# Reading a minibinder's interface with HigB-2

A tryptophan stands on a strand of the toxin HigB-2 from Anaerolineae, between a helix and a lysine-rich loop. This region is the site for a helical minibinder of 78 residues.

Target: MEVIGISVFTRQIQQLFTDDEYRLLQSVLIQRPDFGKVIPQSGGLRKKRWSLGKKRKLGGVRIIYFWAISNNQLLLLFIYAKNKTDDLSLDQLKQLESIIKKDYP

Starting binder: DKLKKKFKKLSKKYKKIFKKAYKEVKSKKAKKLLKQLLDQLENVDDENEYEDVVENFEFFEELLKNPGDLKKFFDKIN

All structures and effects here are computed, with predicted complexes judged at their interface and nothing measured. Each round mutates the parent sequence, the best binder so far, which stays unchanged unless a variant replaces it.

## The binder's helices

Q: Weaker or stronger in prediction: the binder with Leu33→Phe/Glu55→Leu?

A: Predicted weaker. Helix 2 gains an aromatic ring and helix 3 loses a charge. Neither parent nor variant settles into a reliable pose, so contacts cannot explain the result.

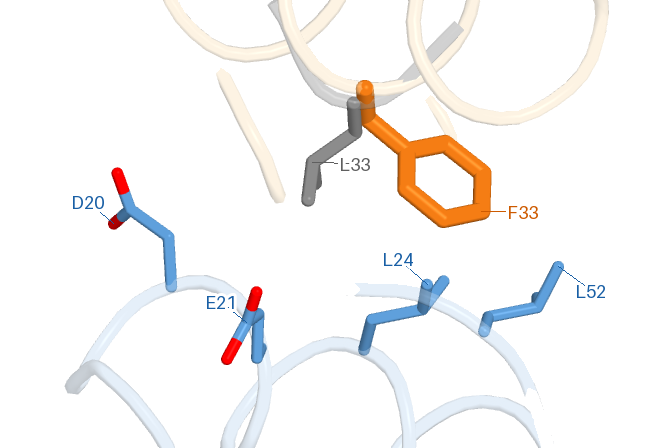
Leu33→Phe near target Asp20, Glu21, Leu24 and Leu52, with the old side chain gray, the new one orange and target residues blue. In every panel, a dashed line is a polar contact in that particular model; the text follows the consensus of the predictions, so the two can differ.

Q: Is Lys29→Arg/Phe73→Tyr predicted to bind better than the parent sequence, worse, or the same?

A: Worse, as modelled. Helix 2 keeps its charge and helix 4 gains a hydroxyl, but the placement remains too uncertain to interpret.

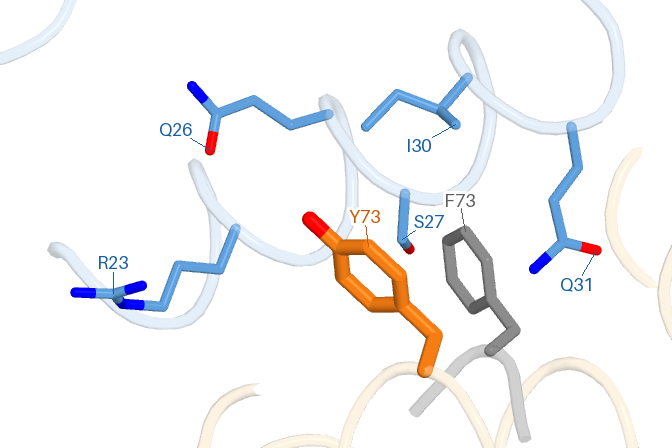
Phe73→Tyr near target Arg23, Ser27 and Gln31, with the old binder overlaid on the new pose.

Q: Is Gln40→Asp/Asn48→Asp predicted to be a stronger binder?

A: No, it is expected to bind about as well. Acids replace amides on helices 2 and 3, and the pose stays unresolved.

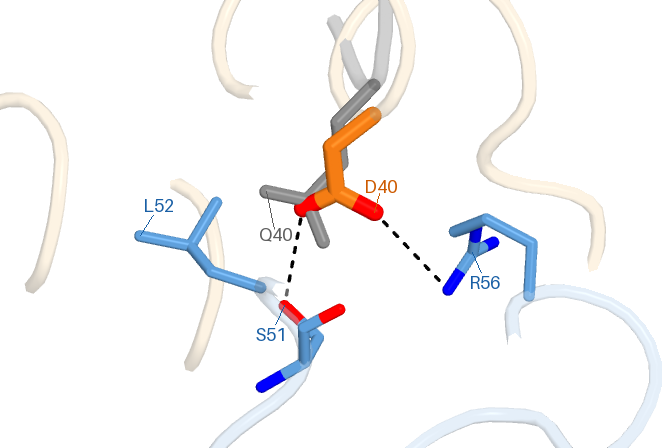
Gln40→Asp near target Ser51, Leu52 and Arg56.

Q: Weaker or stronger in prediction: Asp39→Ser/Glu51→Lys/Phe59→Tyr?

A: Predicted weaker. Helices 2 and 3 become more positive and gain hydroxyls, with no dependable contacts to show what matters.

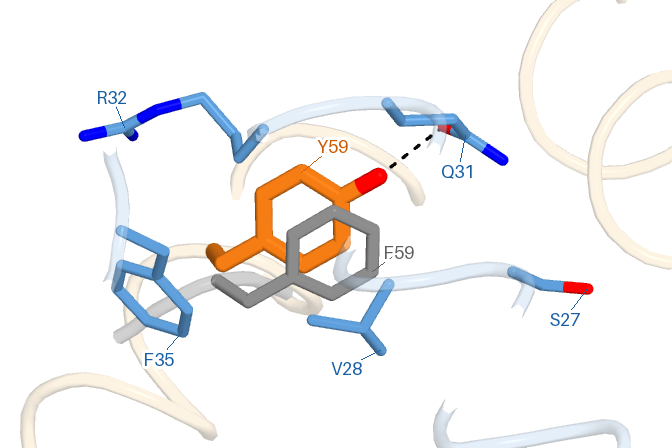
Phe59→Tyr near target Val28, Gln31, Arg32 and Phe35.

## Along the target's helix

Q: Is Lys32→Arg/Leu63→Tyr predicted to bind better, worse, or the same?

A: Far better in the model, and a confident pose appears. Arg32 on binder helix 2 forms a salt bridge with target Asp20, while Tyr63 on helix 3 grazes target Gln31. Arginine's broad charged tip suits a carboxylate, though the two mutations share the credit. This becomes the parent sequence.

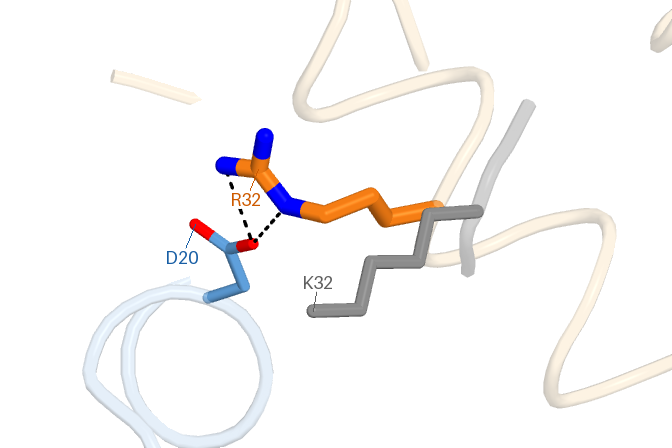
Lys32→Arg beside target Asp20.

Q: Is Glu62→Arg/Phe73→Val predicted to be a stronger binder?

A: No, it is computed to be far weaker, and the pose is no longer reliable. In the parent, Glu62 only brushes target Gln31, while Phe73 rests against target Leu24 and Ser27. Valine may be too small to cover that patch, but the charge reversal could also contribute.

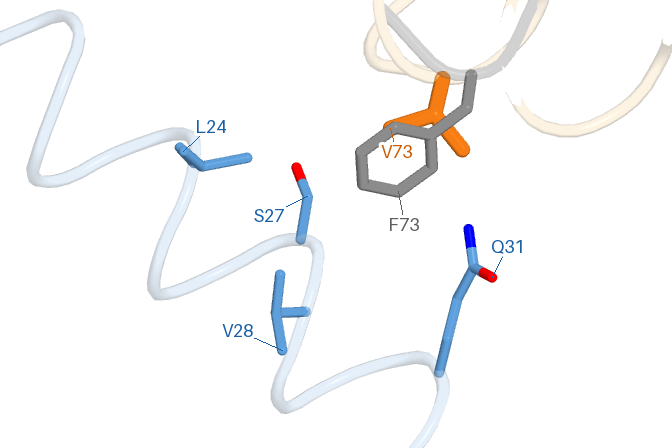
Phe73→Val near target Leu24, Ser27, Val28 and Gln31, with the variant overlaid on the earlier pose.

Q: Weaker or stronger in prediction: Leu33→Val/Gln40→Asn?

A: Predicted far weaker, again without a settled pose. Leu33 lay against target Asp20 and Leu24, while Gln40 hydrogen-bonded to target Ser51 and leaned on target Arg56. Both replacements are shorter, so lost reach is a plausible cause.

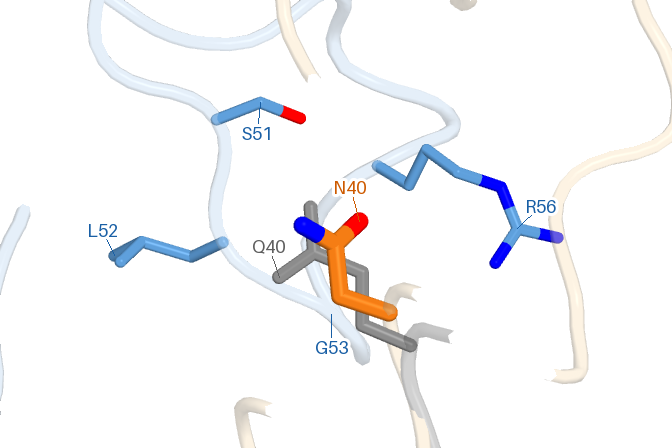
Gln40→Asn near target Ser51, Leu52, Gly53 and Arg56.

## Between the target's helix and loop

Q: Is Gln36→Met predicted to bind better, worse, or the same?

A: Better, as modelled. On helix 2, Gln36 hydrogen-bonded to target Glu21. Methionine gives up that bond but lies against both Glu21 and Gly53 of the target, and binder Gln40 gains a bond to the Gly53 backbone. A flexible nonpolar chain seems to suit this gap. Met36 joins the parent sequence.

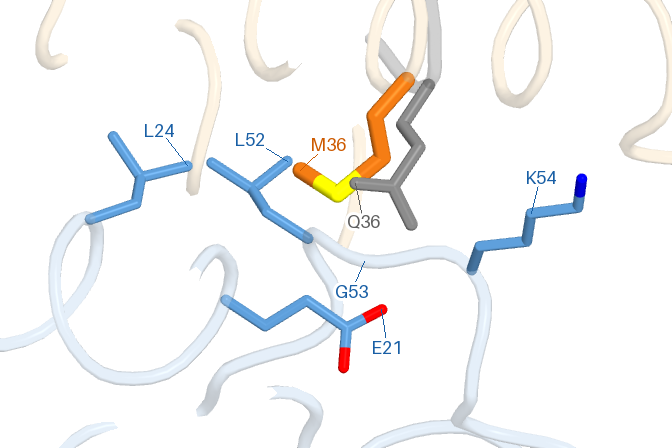
Gln36→Met near target Glu21, Leu52 and Gly53.

Q: Is Met36→Tyr/Asp52→Asn predicted to be a stronger binder?

A: No, it is expected to be far weaker. Tyr36 hydrogen-bonds to target Glu21 and the Gly53 backbone, but binder Leu37 loses touch with target Leu52. On helix 3, Asn52 trades salt bridges with target Arg49, Arg62 and Lys82 for a hydrogen bond to Arg49. The rigid ring may fit poorly, though it is not tested alone.

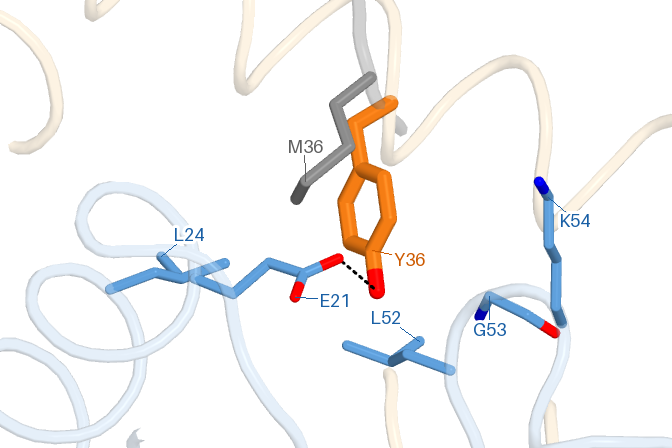
Met36→Tyr near target Glu21, Leu52 and Gly53.

Q: Weaker or stronger in prediction: Arg32→Tyr?

A: Predicted far weaker. The salt bridge to target Asp20 disappears, and the ring settles against target Glu21 and Leu24. The binder shifts, and its Met36 loses both target partners. The positive charge probably helps hold helix 2 in register.

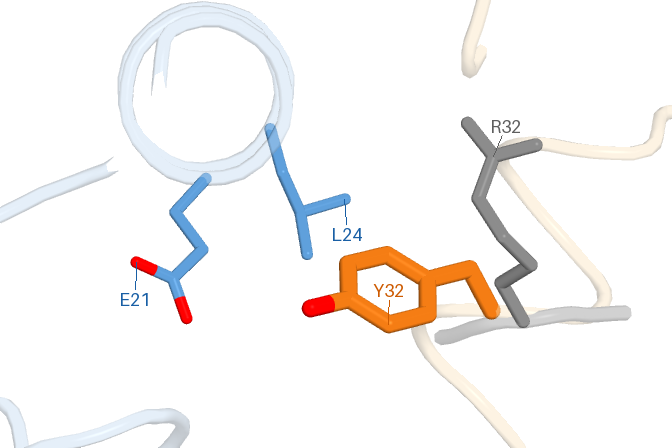
Arg32→Tyr near target Glu21 and Leu24, with the old binder overlaid on the new pose.

## Along the target's strand

Q: Is Arg32→Lys/Glu55→Ile predicted to bind better, worse, or the same?

A: Worse, as modelled. Lys32 keeps the bridge to target Asp20. Glu55 paired with target Lys48 and Arg49, which isoleucine merely skims. Those lost charge pairs are a likely cost, although lysine may also be a poorer anchor.

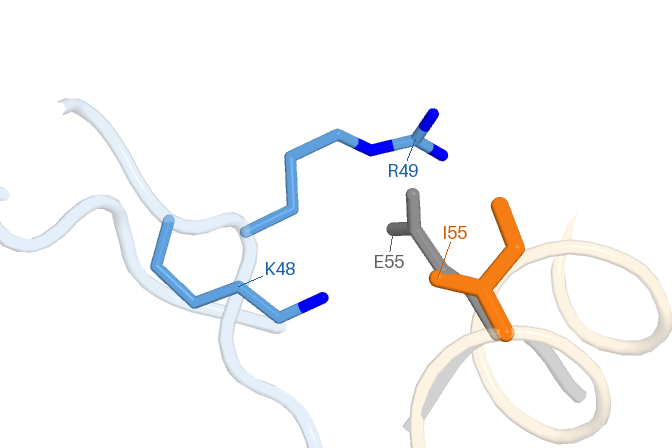
Glu55→Ile beside target Lys48 and Arg49.

Q: Is Val44→Ala/Asn56→Leu/Lys71→Ala predicted to be a stronger binder?

A: No, it is computed to be weaker. Val44 in a binder loop and Lys71 on helix 4 had no lasting target contacts. Asn56 on helix 3 hydrogen-bonded to the backbone of target Arg49 and Ser51 and nestled against target Trp50 and Leu52. Leucine keeps only the Leu52 contact, making it the likeliest cause.

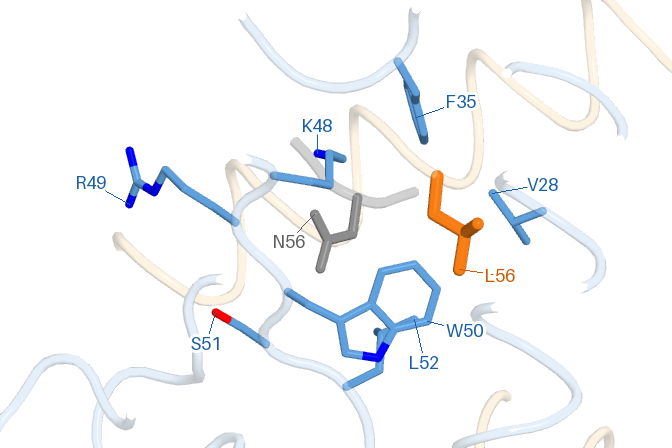
Asn56→Leu near target Arg49, Trp50, Ser51 and Leu52.

Q: Weaker or stronger in prediction: Met36→Lys/Asn56→Leu/Glu62→Asp?

A: Predicted far weaker. Lys36 only grazes target Thr18 and Glu21, giving up methionine's snug fit. Leu56 meets target Val28, Trp50 and Leu52, but its side chain cannot hydrogen-bond. Asp62 makes just a glancing contact with target Arg32. The losses at 36 and 56 may add together.

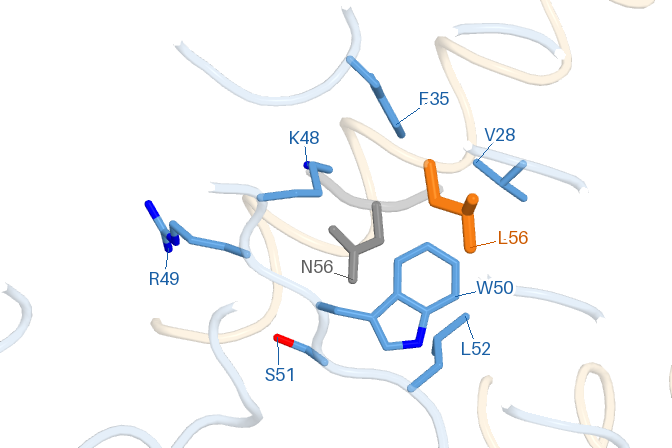
Asn56→Leu near target Val28, Trp50 and Leu52.

## Charged edges and the target's backbone

Q: Is Lys29→Arg/Asp52→Asn/Glu58→Lys predicted to bind better, worse, or the same?

A: Better in the model. Like the lysine before it, Arg29 sits near the positive target Arg23, but it also bridges to target Asp19 and Asp20. Asn52 gives up its salt bridges and rests on target Arg49, while position 58 on helix 3 still just brushes target Arg32. The new bridges may explain the gain, though no variant isolates them. All three mutations enter the parent sequence.

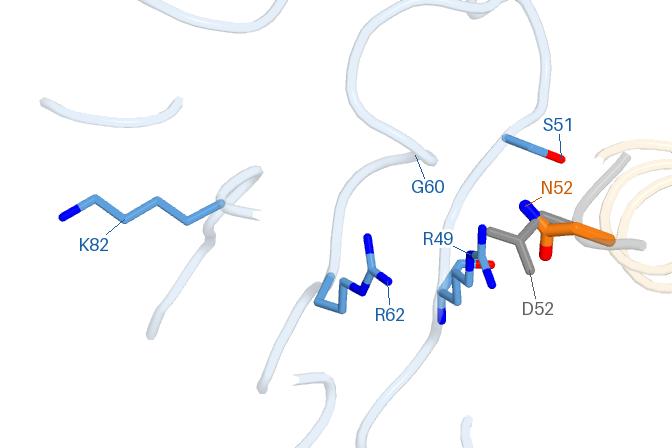
Asp52→Asn near target Arg49, Ser51, Arg62 and Lys82.

Q: Is Asn56→Leu/Asn78→Gln predicted to be a stronger binder?

A: No, it is expected to be weaker. Leu56 still touches target Trp50 and Leu52, but the hydrogen bonds to target Arg49 and Ser51 vanish. At the binder's tail, Gln78 loses only a faint contact with target Arg23.

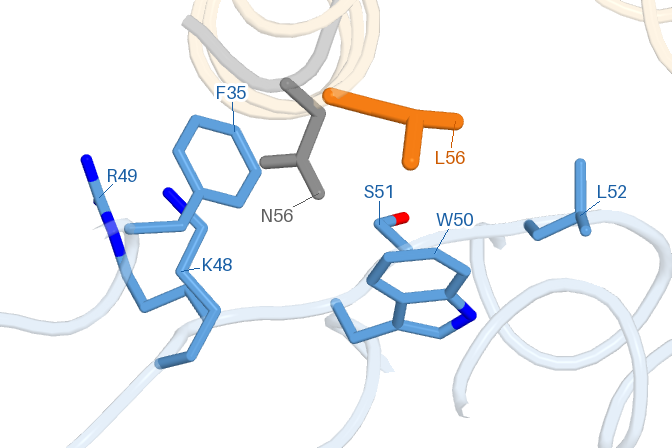
Asn56→Leu near target Arg49, Trp50, Ser51 and Leu52.

Q: Weaker or stronger in prediction: Asn52→Asp/Asn56→Leu?

A: Predicted far weaker. Asp52 restores a salt bridge to target Arg49 and bonds to target Ser51, while Leu56 touches only target Leu52. Binder Met36 and Gln40 also stop pressing on target Gly53. The added charge pair apparently cannot offset these losses.

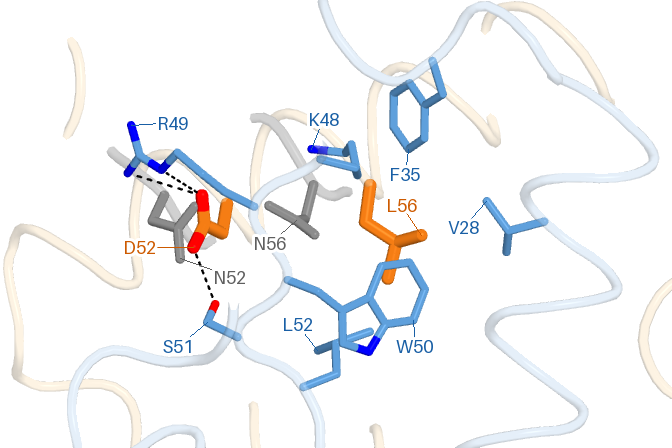
Asn56→Leu and Asn52→Asp near target Arg49, Trp50, Ser51 and Leu52.

Q: Is Gln40→Val/Asn52→Asp predicted to bind better, worse, or the same?

A: About the same, as modelled. Gln40 bonded to the backbone of target Ser51, Gly53 and Lys54. Valine instead lies against target Leu52 and Arg56, and Asp52 pairs with target Arg49. The new contacts may balance the old, and the parent stays.

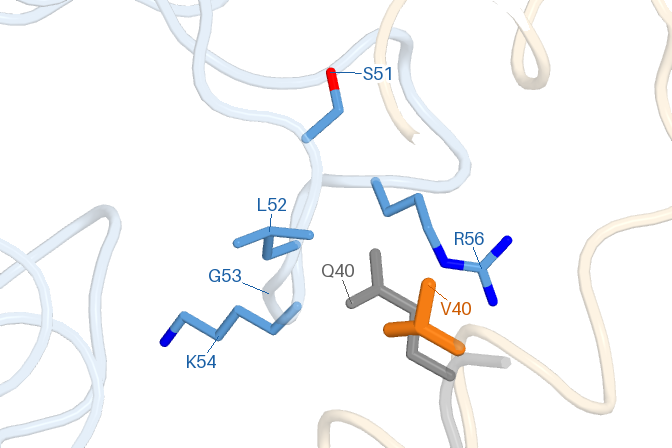
Gln40→Val near target Ser51, Leu52, Gly53, Lys54 and Arg56.

Q: Is Asn56→Leu predicted to be a stronger binder?

A: No, it is computed to be weaker. Alone, it removes the hydrogen bonds to target Arg49 and Ser51, and binder Phe57 and Phe60 lose contact with target Leu52. Leucine is close to asparagine in size, so this stretch of target backbone probably needs the amide as a partner.

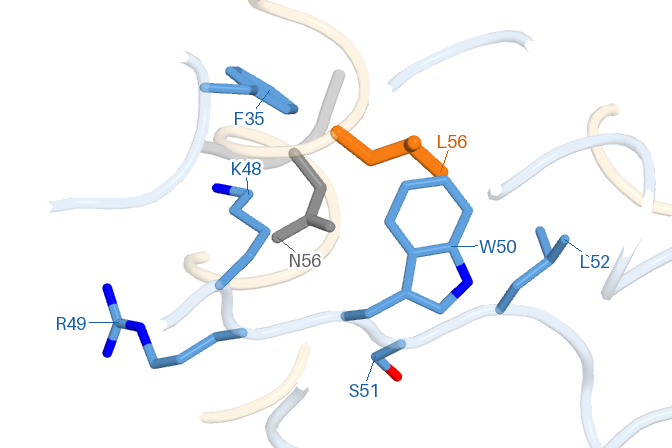
Asn56→Leu near target Arg49, Trp50, Ser51 and Leu52.

Q: Weaker or stronger in prediction: Asn52→Asp?

A: Neither, in the model, so the parent stays. Simple contact with target Arg49 becomes a salt bridge, and the binder's backbone bonds to target Ser51. The cost of stripping water from the charges may cancel the benefit.

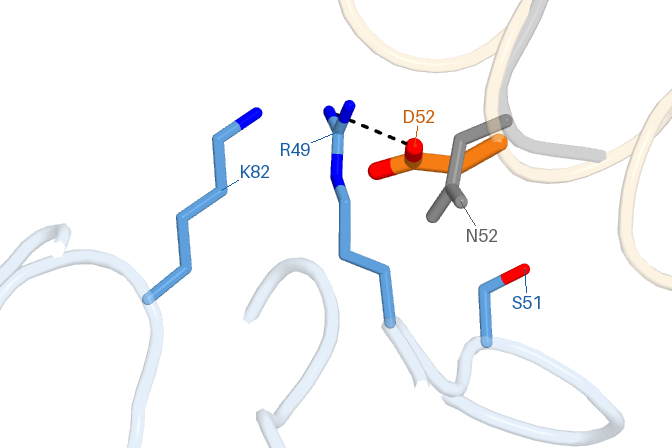
Asn52→Asp near target Arg49, Ser51 and Lys82.

## What the target asks of a binder

The best design carries Lys29→Arg/Lys32→Arg/Gln36→Met/Asp52→Asn/Glu58→Lys/Leu63→Tyr. It has a confident pose and is predicted to bind far better than the start.

Best binder: DKLKKKFKKLSKKYKKIFKKAYKEVKSKRAKRLLKMLLDQLENVDDENEYENVVENFKFFEEYLKNPGDLKKFFDKIN

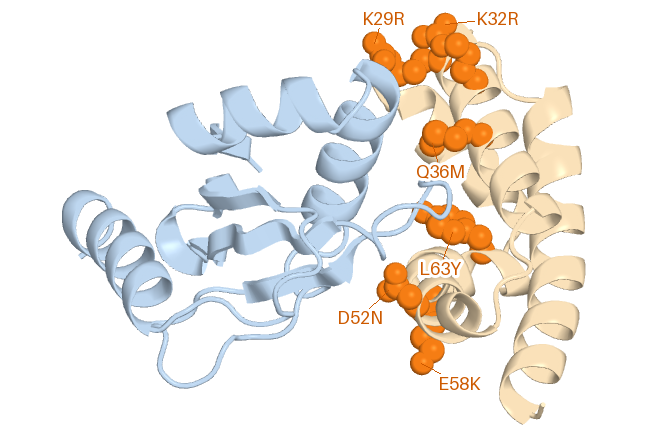
The whole final complex, with the target pale blue, the binder pale orange and side chains that differ from the start as orange spheres.

The predictions favor a positive side chain at binder position 32 facing target Asp20, flexible methionine at 36 between target Glu21 and Gly53, and asparagine at 56 bonding to the backbone of target Arg49 and Ser51. Single mutations support each choice.

Combined mutations give softer support to Arg29 beside target Asp19 and Asp20, Glu55 beside target Lys48, and Tyr63 at target Gln31. The modelled nonpolar contacts come from binder Leu33 and Phe73 around target Leu24, Phe59 against target Val28 and Phe35, and Leu37, Phe57 and Phe60 around target Leu52. Position 52 accepts asparagine or aspartate, and with aspartate there, position 40 accepts glutamine or valine.

The predictions disfavor tyrosine at 32 and leucine at 56. Less certainly, they warn against tyrosine or lysine at 36, a nonpolar residue at 55, and shrinking 33 or 73 to valine.